# Editing an antibody Fv against an antibiotic biosynthesis monooxygenase

The target is an antibiotic biosynthesis monooxygenase from Hyphomicrobiales.

Target sequence: MIYVVATLTIKPGSLEALRAPAAACIAETLKEKGCIAYELHQSLSDPEKLVFVEKWETREDLTAHSKQPHLAVWRDASAPHLVSRAIEIVHADKVEEF

Starting Fv, numbered sequentially along each chain: VH: QVQLKESGPGLVAPSQSLSITCTVSGFRLGFYYFNWVRQPPGKGLEWLGMIYDLGDTDYNSALKSRLSISKDNSKSQVFLKMNSLHTDDTARYYCARIYNLSPAYWGQGTTLTVSS VL: DIQMTQSPASLSASVGETVTITCRASGNVGNYFAWYQQKQGKSPQLLVYYASNLADGVPSRFSGSGSGTQYSLKINSLQPEDFGSYYCQHMGPGHWTFGGGTKLEIK

The predicted pose of the binder on its target:
């Protein structure tokens, strides 16, 4: 089980330019083999902080995702609006559900 | 403004190695994907490979054993290395930044001649 | 890997004519398809992306069309600056393939 936390800091006023490209990327990503969850969130305390929270069955599924054309489309649309990007890939040993 | 410039050795002997540097300006290298493409004299375009924004690479399967693509985000540089050169590797070598899933922003290219 | 068959390999035409260049893919490539113009001694320039969208600054006399395995570039009312080489390209996960090219010469 792989979790991904991708934190994006965007330029002020950029969110509206990103909504449609993000939605398109999410829709295509949810069709990929091994994609369990793929969502973009905005921080309540910092409107310029966005976080992708992702869940993948295998590390190999995530690698295949990184090469998808729809992700390249998202990267092109988002790159002019980014100040910074930090991506964490978490190899979960155990997941407890409540 | 988006700019890409290739620089390389110009002339190398067979069996030696090539190193070409693509220096970029006007954008943050680490946010984009890049292609390497070559064109032998009087011939068509040949895709060599690409580097993704996070550093993963893909290569032309016919050339994969001889190619290495890397980058240094802090220097705004993308690198192409090719080992075991043949005279057939004589070509103009281009780097290109991907836009709309297409190599849209091209350098002017640099010519490599492989000759004794 | 997808193979691209571009035709014709060369084409002679007069200013004011309309020409069509085609590419056939060995498998379904979807919309991840582009066309390039290369003038002699110059770098390639993107003409069409996503099969049918004109790149910025490209004249409206250029148009791309197609889907699945067959794609075309049409140039209406050729101008002197349109002569040169044209390439199609497919972009897939982990592989990117150019067609063999079409040399368009003035008749």
């Amino acid at each position: 089980m792989i979790y991904v936390v991708a934190t994006l800091t965007i330029k002020p006023g950029s969110l509206e330019a990103l909504r449609a490209p993000a939605a398109a990327c999410i829709a295509e990503t949810l069709k990929e083999k091994g994609c369990i969850a793929y969502e973009l969130h905005q921080s309540l305390s910092d409107p310029e902080k966005l976080v992708f929270v992702e869940k993948w069955e295998t590390r190999e599924d995530l690698t295949a995702h990184s090469k998808q054309p729809h992700l390249a489309v998202w990267r092109d649309a988002s790159a002019p609006h980014l100040v910074s990007r930090a991506i964490e890939i978490v190899h979960a040993d155990k997941v407890e559900e409540f | 403004q988006v700019q890409l410039k290739e620089s390389g050795p110009g002339l190398v002997a067979p069996s030696q190695s090539l190193s070409i540097t693509c220096t970029v300006s006007g954008f943050r290298l680490g946010f984009y994907y890049f292609n390497w493409v070559r064109q032998p004299p009087g011939k068509g375009l040949e895709w060599l490979g690409m580097i993704y924004d996070l550093g993963d690479t893909d290569y032309n399967s016919a050339l994969k054993s001889r190619l290495s693509i890397s980058k240094d985000n802090s220097k705004s540089q993308v690198f192409l290395k090719m080992n075991s050169l043949h005279t057939d590797d004589t070509a103009r070598y281009y780097c290109a930044r991907i836009y709309n899933l297409s190599p849209a922003y091209w350098g002017q290219g640099t010519t490599l001649t492989v000759s004794s | 890997d997808i193979q691209m068959t571009q035709s014709p390999a060369s084409l002679s035409a007069s200013v004011g004519e309309t020409v069509t260049i085609t590419c056939r893919a060995s498998g379904n490539v979807g919309n991840y398809f582009a066309w390039y113009q290369q003038k002699q001694g110059k770098s390639p320039q993107l003409l069409v992306y996503y099969a049918s969208n004109l790149a910025d600054g490209v004249p409206s006399r250029f148009s791309g069309s197609g889907s699945g395995t067959q794609y075309s570039l049409k140039i209406n009312s050729l101008q002197p600056e349109d002569f040169g080489s044209y390439y199609c390209q497919h972009m897939g996960p982990g592989h990117w393939t150019f067609g063999g090219g079409t040399k368009l010469e003035i008749k």

All structures and outcomes here are computed predictions, not experimental measurements.

## 1. VL Y50L

VL Y50, in CDR-L2, rests against target V73, and this edit makes it a leucine. In the modelled complex, the mutant binds about as favorably as the parent, here the starting Fv. Leucine makes no lasting contact with the target, which suggests that the tyrosine contact is worth little. The edit is not kept.

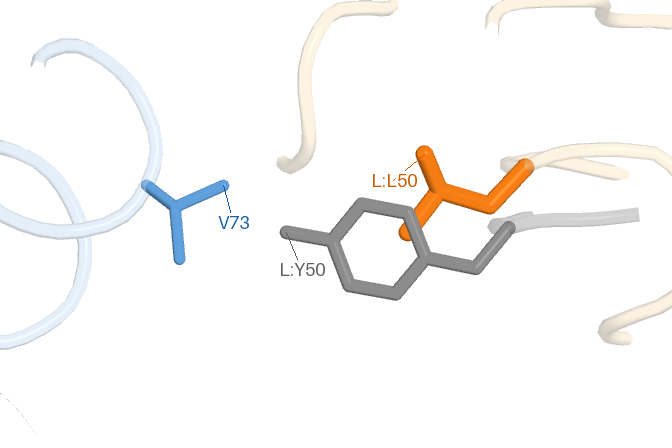
VL Y50L beside target V73, with the old side chain in gray, the new one in orange and the target in blue. Only one of the repeated predictions is pictured each time, with dashes for its possible hydrogen bonds; the description keeps to bonds found in a majority of the models.

## 2. VH Y32L and VH I98R

VH Y32 in CDR-H1 lies against target A79, while VH I98 in CDR-H3 only grazes target D76. Compared with the parent, the binder carrying Y32L and I98R shows a large loss of predicted affinity. The mutant cannot be placed reliably on the target, so its contacts are unknown. Losing the ring or crowding in a long, charged side chain could each be responsible. Both edits are dropped.

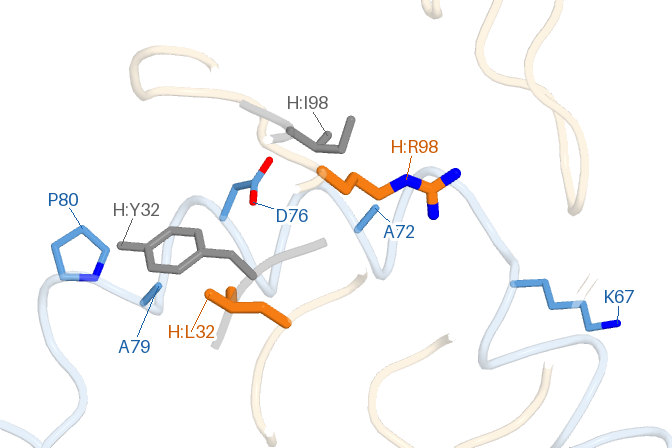
VH Y32L and I98R with target K67, A72, D76, A79 and P80.

## 3. VH G30E

VH G30, in CDR-H1, hydrogen bonds through its backbone to target R85. In the G30E mutant, the binder's hold on the target is predicted to be stronger. The backbone bond remains and no new contact appears, so the contacts do not explain the gain. Glutamate may attract nearby target arginines from a distance, or make the loop less flexible. This mutant becomes the parent.

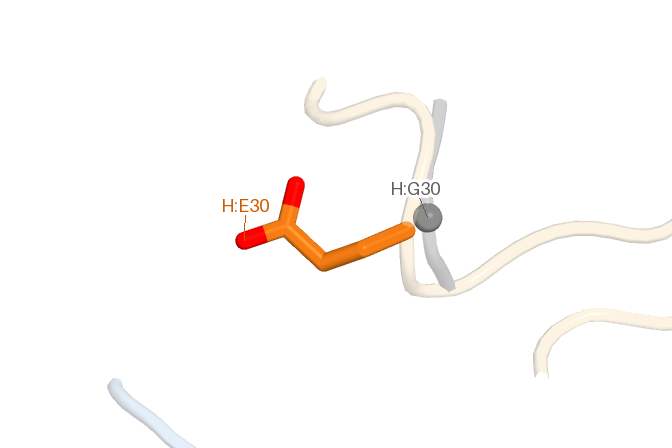
VH G30E, with no target residue near enough to be drawn.

## 4. VH F31H and VH Y52I

VH F31 in CDR-H1 nestles among target A79, L82, S84 and R85, and VH Y52 in CDR-H2 leans on target K67. In the computed complex, the mutant with F31H and Y52I binds far less favorably than the parent.

VH H31 retains only target L82, VH I52 meets target S66 instead of K67, and VH Y33 gains a hydrogen bond to the backbone of that serine. Poorer packing by the smaller side chains probably matters, though the cost cannot be divided between them. Neither edit is kept.

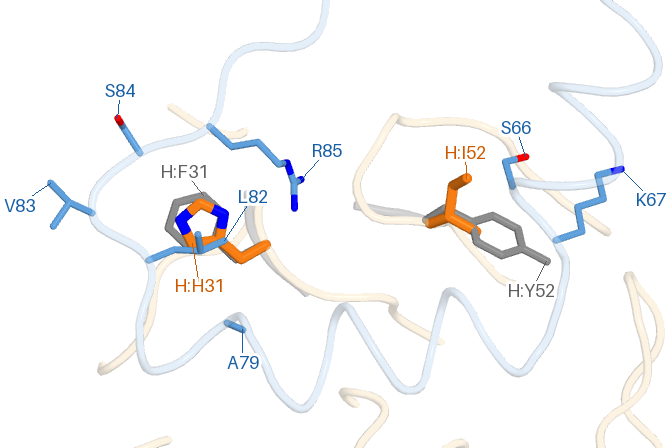
VH F31H and Y52I with target S66, K67, A79, L82 and R85.

## 5. VH Y32M and VH I98T

These edits replace the VH Y32 ring next to target A79 and the VH I98 side chain that brushes target D76. Relative to the parent, the binder carrying both shows a loss of predicted affinity. Methionine still meets A79 and threonine still brushes D76, so the contacts offer no explanation. Either original residue might help support the loops. The parent stays.

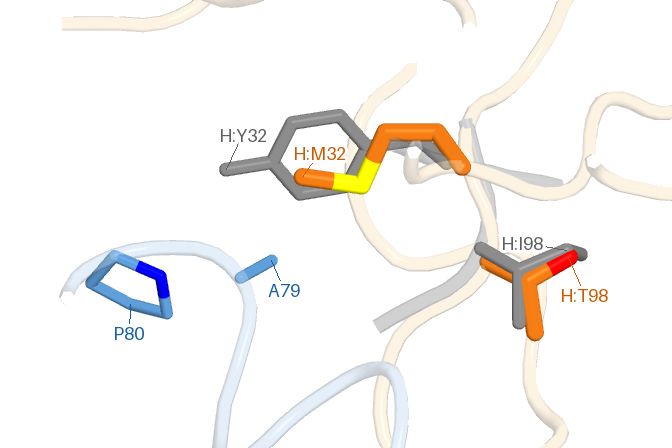
VH Y32M and I98T with target A79 and P80.

## 6. VL M91V

VL M91, in CDR-L3, makes glancing contact with target P69. With valine there, the binder's hold on the target is predicted to be stronger.

Valine itself has no persistent target contact. Elsewhere, the VH T57 backbone gains a hydrogen bond to target K67, and VH L101 loses touch with target V73. The benefit may therefore be indirect, through a small change in how the Fv sits. M91V joins VH G30E in the parent.

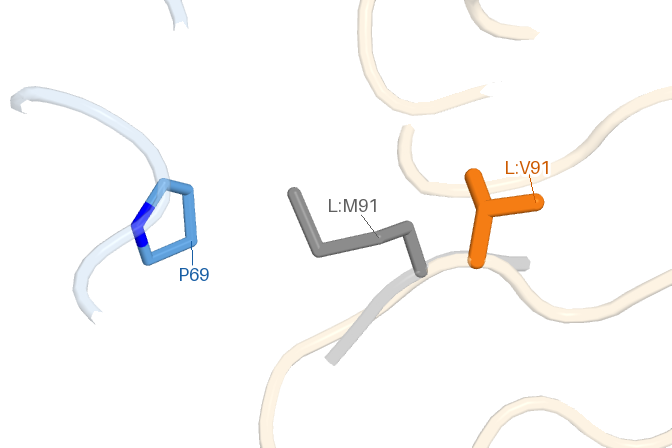
VL M91V with target P69.

## 7. VH Y33S

VH Y33, in CDR-H1, lies across target A72 and R75, and this edit shrinks it to serine. In the modelled complex, the mutant binds about as favorably as the parent. Serine keeps neither contact, and VH L101 also lets go of target A72. The tyrosine apparently adds little net benefit, a reminder that a visible contact need not be an important one. The edit is not adopted.

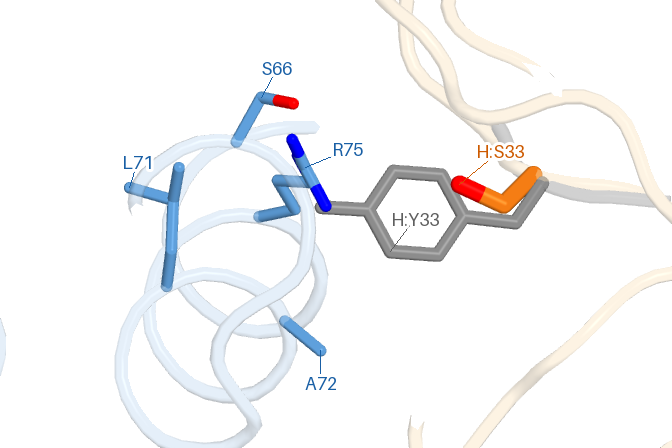
VH Y33S with target S66, L71, A72 and R75.

## 8. VH F31S

In the current parent, VH F31 presses against target L82 and R85. Compared with that parent, the binder carrying F31S shows a loss of predicted affinity. Serine only skims target R75 and A79. Because this edit stands alone, it points to the ring as useful, probably for covering the target's leucine and the nonpolar stem of its arginine. Phenylalanine stays.

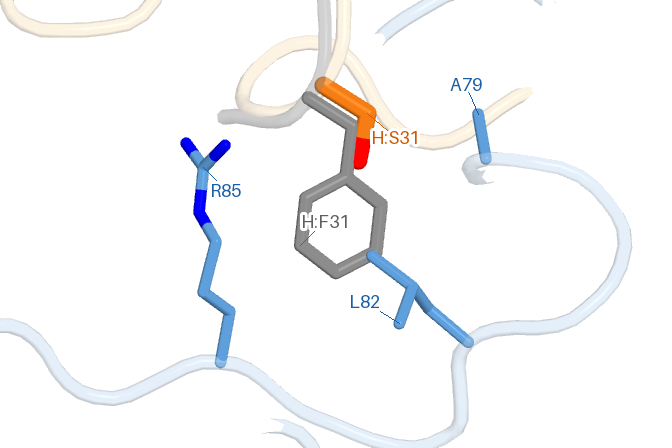
VH F31S with target A79, L82 and R85.

## 9. VH Y32V

VH Y32, which sits on target A79, is now changed by itself. In the Y32V mutant, the binder's hold on the target is predicted to be weaker. Valine has no stable contact with the target and is probably too short to stand in for the ring. Reach may not be everything, since methionine kept the contact in mutant 5, where a second edit clouds the reading. Tyrosine is retained.

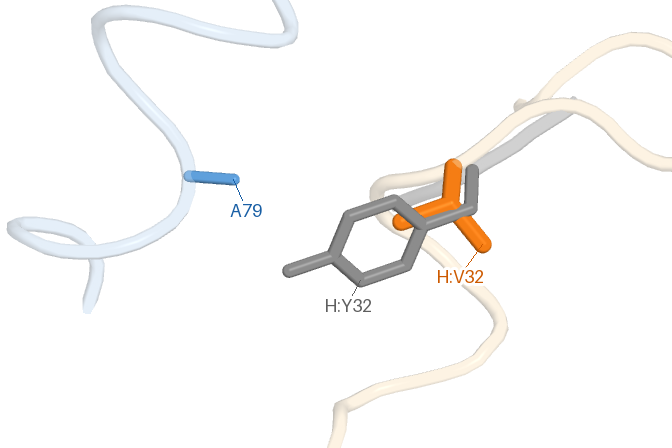
VH Y32V with target A79.

## 10. VH F31Y and VH Y33W

VH F31 contacts target L82 and R85, and VH Y33 contacts target A72 and R75. Both edits put in larger aromatic side chains. In the computed complex, the mutant binds more favorably than the parent.

VH Y31 keeps both partners and adds target A79, while VH W33 spans target K67, L71 and A72. The VH T57 bond to K67 disappears, as does the VH L101 contact with A72. Broader aromatic packing plausibly outweighs these losses, but neither edit can be credited alone. Both pass into the parent.

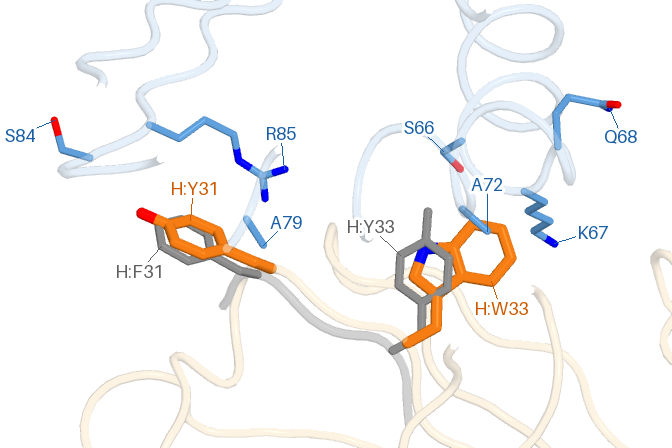
VH F31Y and Y33W with target K67, A72, A79, S84 and R85.

## 11. VL V29I

VL V29, in CDR-L1, has no regular contact with the target. Compared with the parent, the binder carrying V29I shows essentially no change in predicted affinity. Isoleucine also stays clear of the target, so the extra carbon is probably accommodated without affecting the interface. The parent is unchanged.

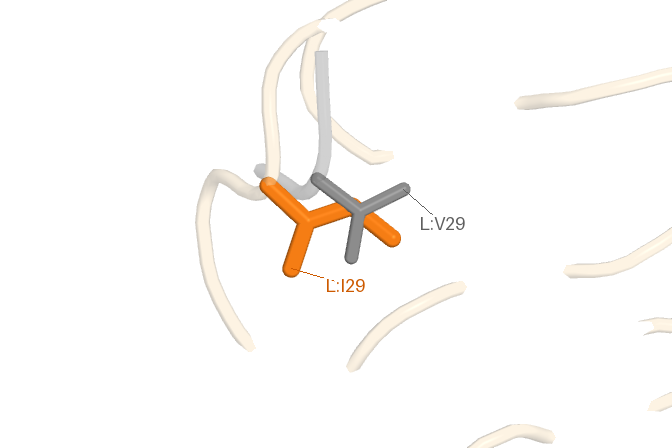
VL V29I, with no target residue close enough to appear.

## 12. VL P93L

VL P93, in CDR-L3, sits against target P69. In the P93L mutant, the binder's predicted hold on the target is about the same. Leucine takes over the contact, suggesting that either nonpolar side chain can serve beside this target proline. The edit is not carried forward.

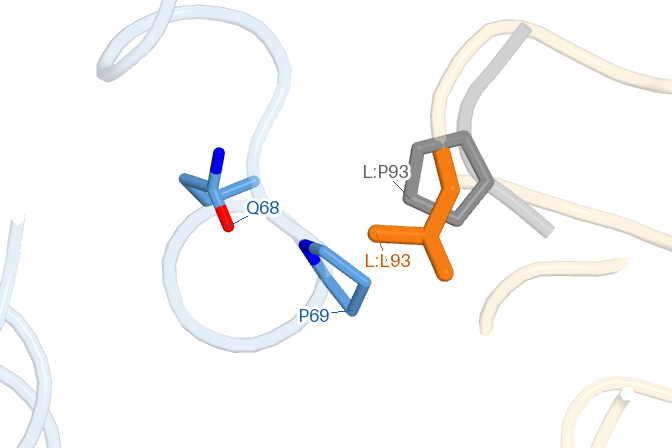
VL P93L with target Q68 and P69.

## 13. VH I98F

VH I98, only lightly in touch with target D76, becomes phenylalanine. In the modelled complex, this mutant binds about as favorably as the parent. The ring reaches target A72, and VH L101 regains target V73. The added packing may be too slight to matter, or offset by the cost of fitting in the ring. Isoleucine stays.

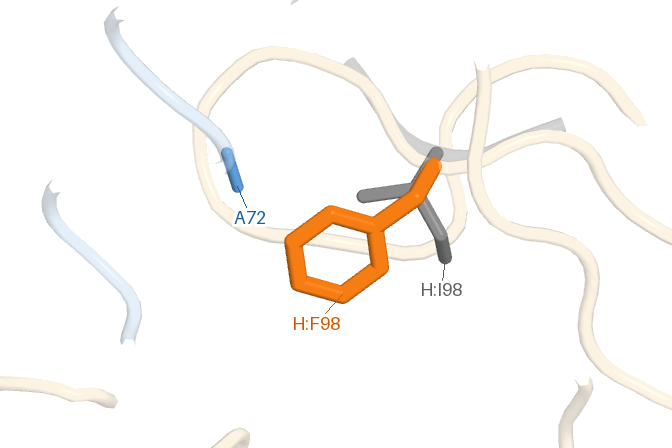
VH I98F with target A72.

## 14. VH R28P and VH W33Y

VH R28, in CDR-H1, hydrogen bonds to the backbone of target V83, and VH W33 covers target K67, L71 and A72. Relative to the parent, the binder carrying R28P and W33Y shows a loss of predicted affinity.

Proline cannot donate that bond and makes no lasting target contact. VH Y33 returns to target A72 and R75, the VH T57 bond to target K67 and the VH L101 contact with A72 reappear, and VH Y31 loses target A79. The missing hydrogen bond, the smaller ring or both could account for the result. Neither edit is kept.

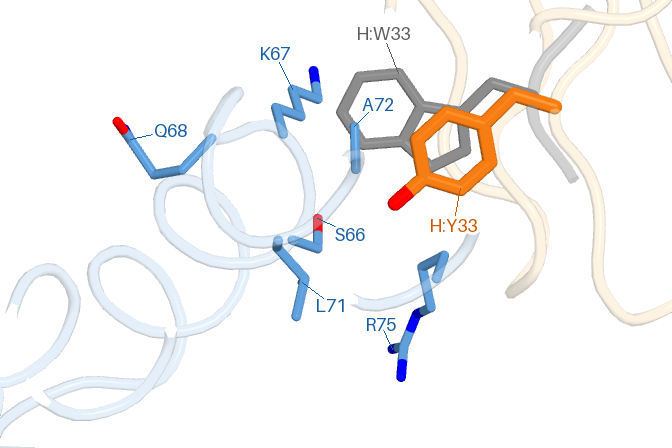
VH W33Y with target K67, L71, A72 and R75.

## 15. VH Y31Q

VH Y31 rests on target A79, L82 and R85. In the Y31Q mutant, the binder's hold on the target is predicted to be weaker. Glutamine merely grazes those residues and target R75, and VH W33 loses target L71. As with serine, a polar side chain lacking a broad ring seems a poor cover for this patch. The parent keeps tyrosine.

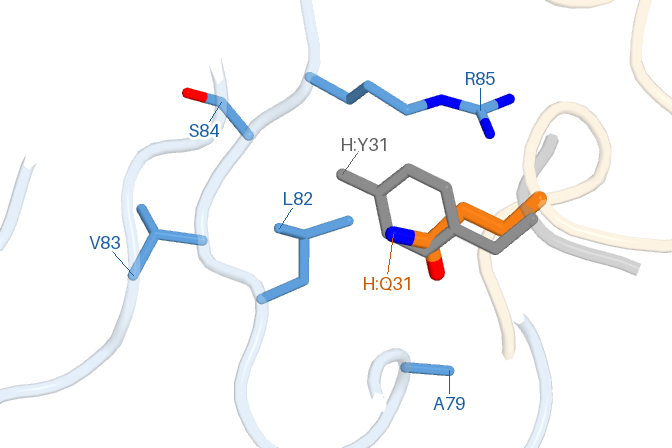
VH Y31Q with target A79, L82, V83, S84 and R85.

## 16. VH D53Y

VH D53, in CDR-H2, lies against target R75 and forms salt bridges with both R75 and R85. In the computed complex, the D53Y mutant binds far less favorably than the parent.

Tyrosine touches target L71 and R75, but the salt bridges are gone. VH E30 also loses its backbone bond to target R85, and VH W33 loses target L71. New contacts from VH L54 to target S66 and from VH D56 to target T63 do not compensate. The arginines probably need a compact, negatively charged partner, and the ring's bulk may disturb its neighbors. The edit is dropped.

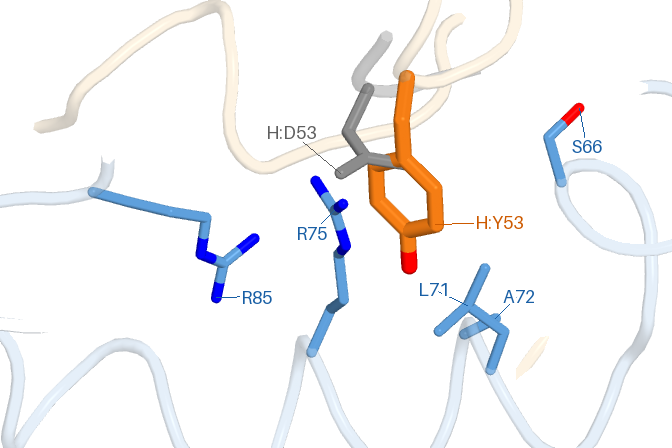
VH D53Y with target S66, L71, A72, R75 and R85.

## 17. VH E30G

VH E30, whose backbone bonds to target R85, reverts to glycine. Compared with the parent, the binder carrying E30G shows a loss of predicted affinity.

That bond survives. VH Y31 gains a hydrogen bond to the R85 backbone but loses target A79, and VH W33 loses target L71. The result agrees with mutant 3 and suggests that glutamate acts through loop shape or longer-range charge attraction. It stays in the parent.

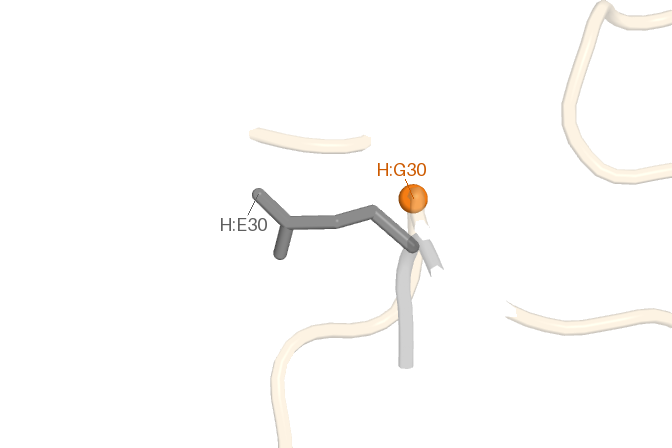
VH E30G, with no target residue near enough to be shown.

## 18. VH I98F and VL P93L

Here the edits at VH I98, which skims target D76, and VL P93, which meets target P69, are combined. In this mutant, the binder's predicted hold on the target is essentially unchanged. VH F98 reaches target A72, VL L93 keeps P69 and VH L101 regains target V73, while VH W33 loses target L71. The edits appear as neutral together as apart, and the parent stays.

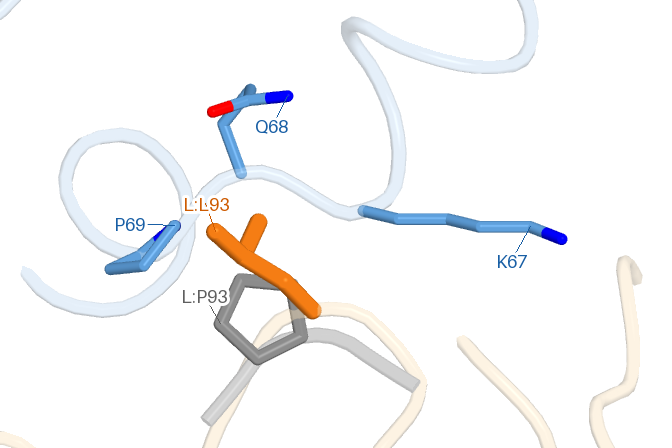
VL P93L with target K67, Q68 and P69.

## What this target wants from a binder

The best design overall is mutant 10, which carries VH G30E, F31Y and Y33W along with VL M91V. It is predicted to bind far better than the starting Fv, and its interface is modelled with confidence.

Final sequence: VH: QVQLKESGPGLVAPSQSLSITCTVSGFRLEYYWFNWVRQPPGKGLEWLGMIYDLGDTDYNSALKSRLSISKDNSKSQVFLKMNSLHTDDTARYYCARIYNLSPAYWGQGTTLTVSS VL: DIQMTQSPASLSASVGETVTITCRASGNVGNYFAWYQQKQGKSPQLLVYYASNLADGVPSRFSGSGSGTQYSLKINSLQPEDFGSYYCQHVGPGHWTFGGGTKLEIK

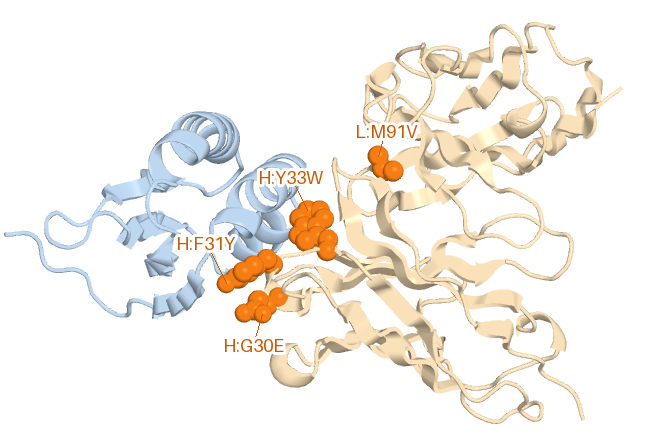
The whole final complex, with the target in pale blue, the binder in pale orange and the side chains that differ from the start as orange spheres.

The predictions favor an interface carried mainly by CDR-H1 and CDR-H2. They favor aspartate at VH 53 to pair with target R75 and R85, and phenylalanine or tyrosine at VH 31 over target L82 and R85. They also prefer tyrosine at VH 32 against target A79. Tryptophan at VH 33 is favored together with VH Y31, though its own share is unresolved and serine does about as well as tyrosine there. Glutamate at VH 30 and valine at VL 91 appear to help indirectly.

VH R28, bonded to the target V83 backbone, and VH Y52, against target K67, are prudent to keep, although each is changed only alongside another edit. The salt bridge from VH D58 to target K67 and the VH N100 backbone bond to target D76 are present in both the starting and final models but are untested.

The predictions disfavor putting a bulky neutral ring in place of VH D53, swapping the rings at VH 31 or 32 for smaller side chains, and returning VH 30 to glycine. They are largely indifferent to the nonpolar swaps tried at VL 29, 50 and 93, and to phenylalanine at VH 98.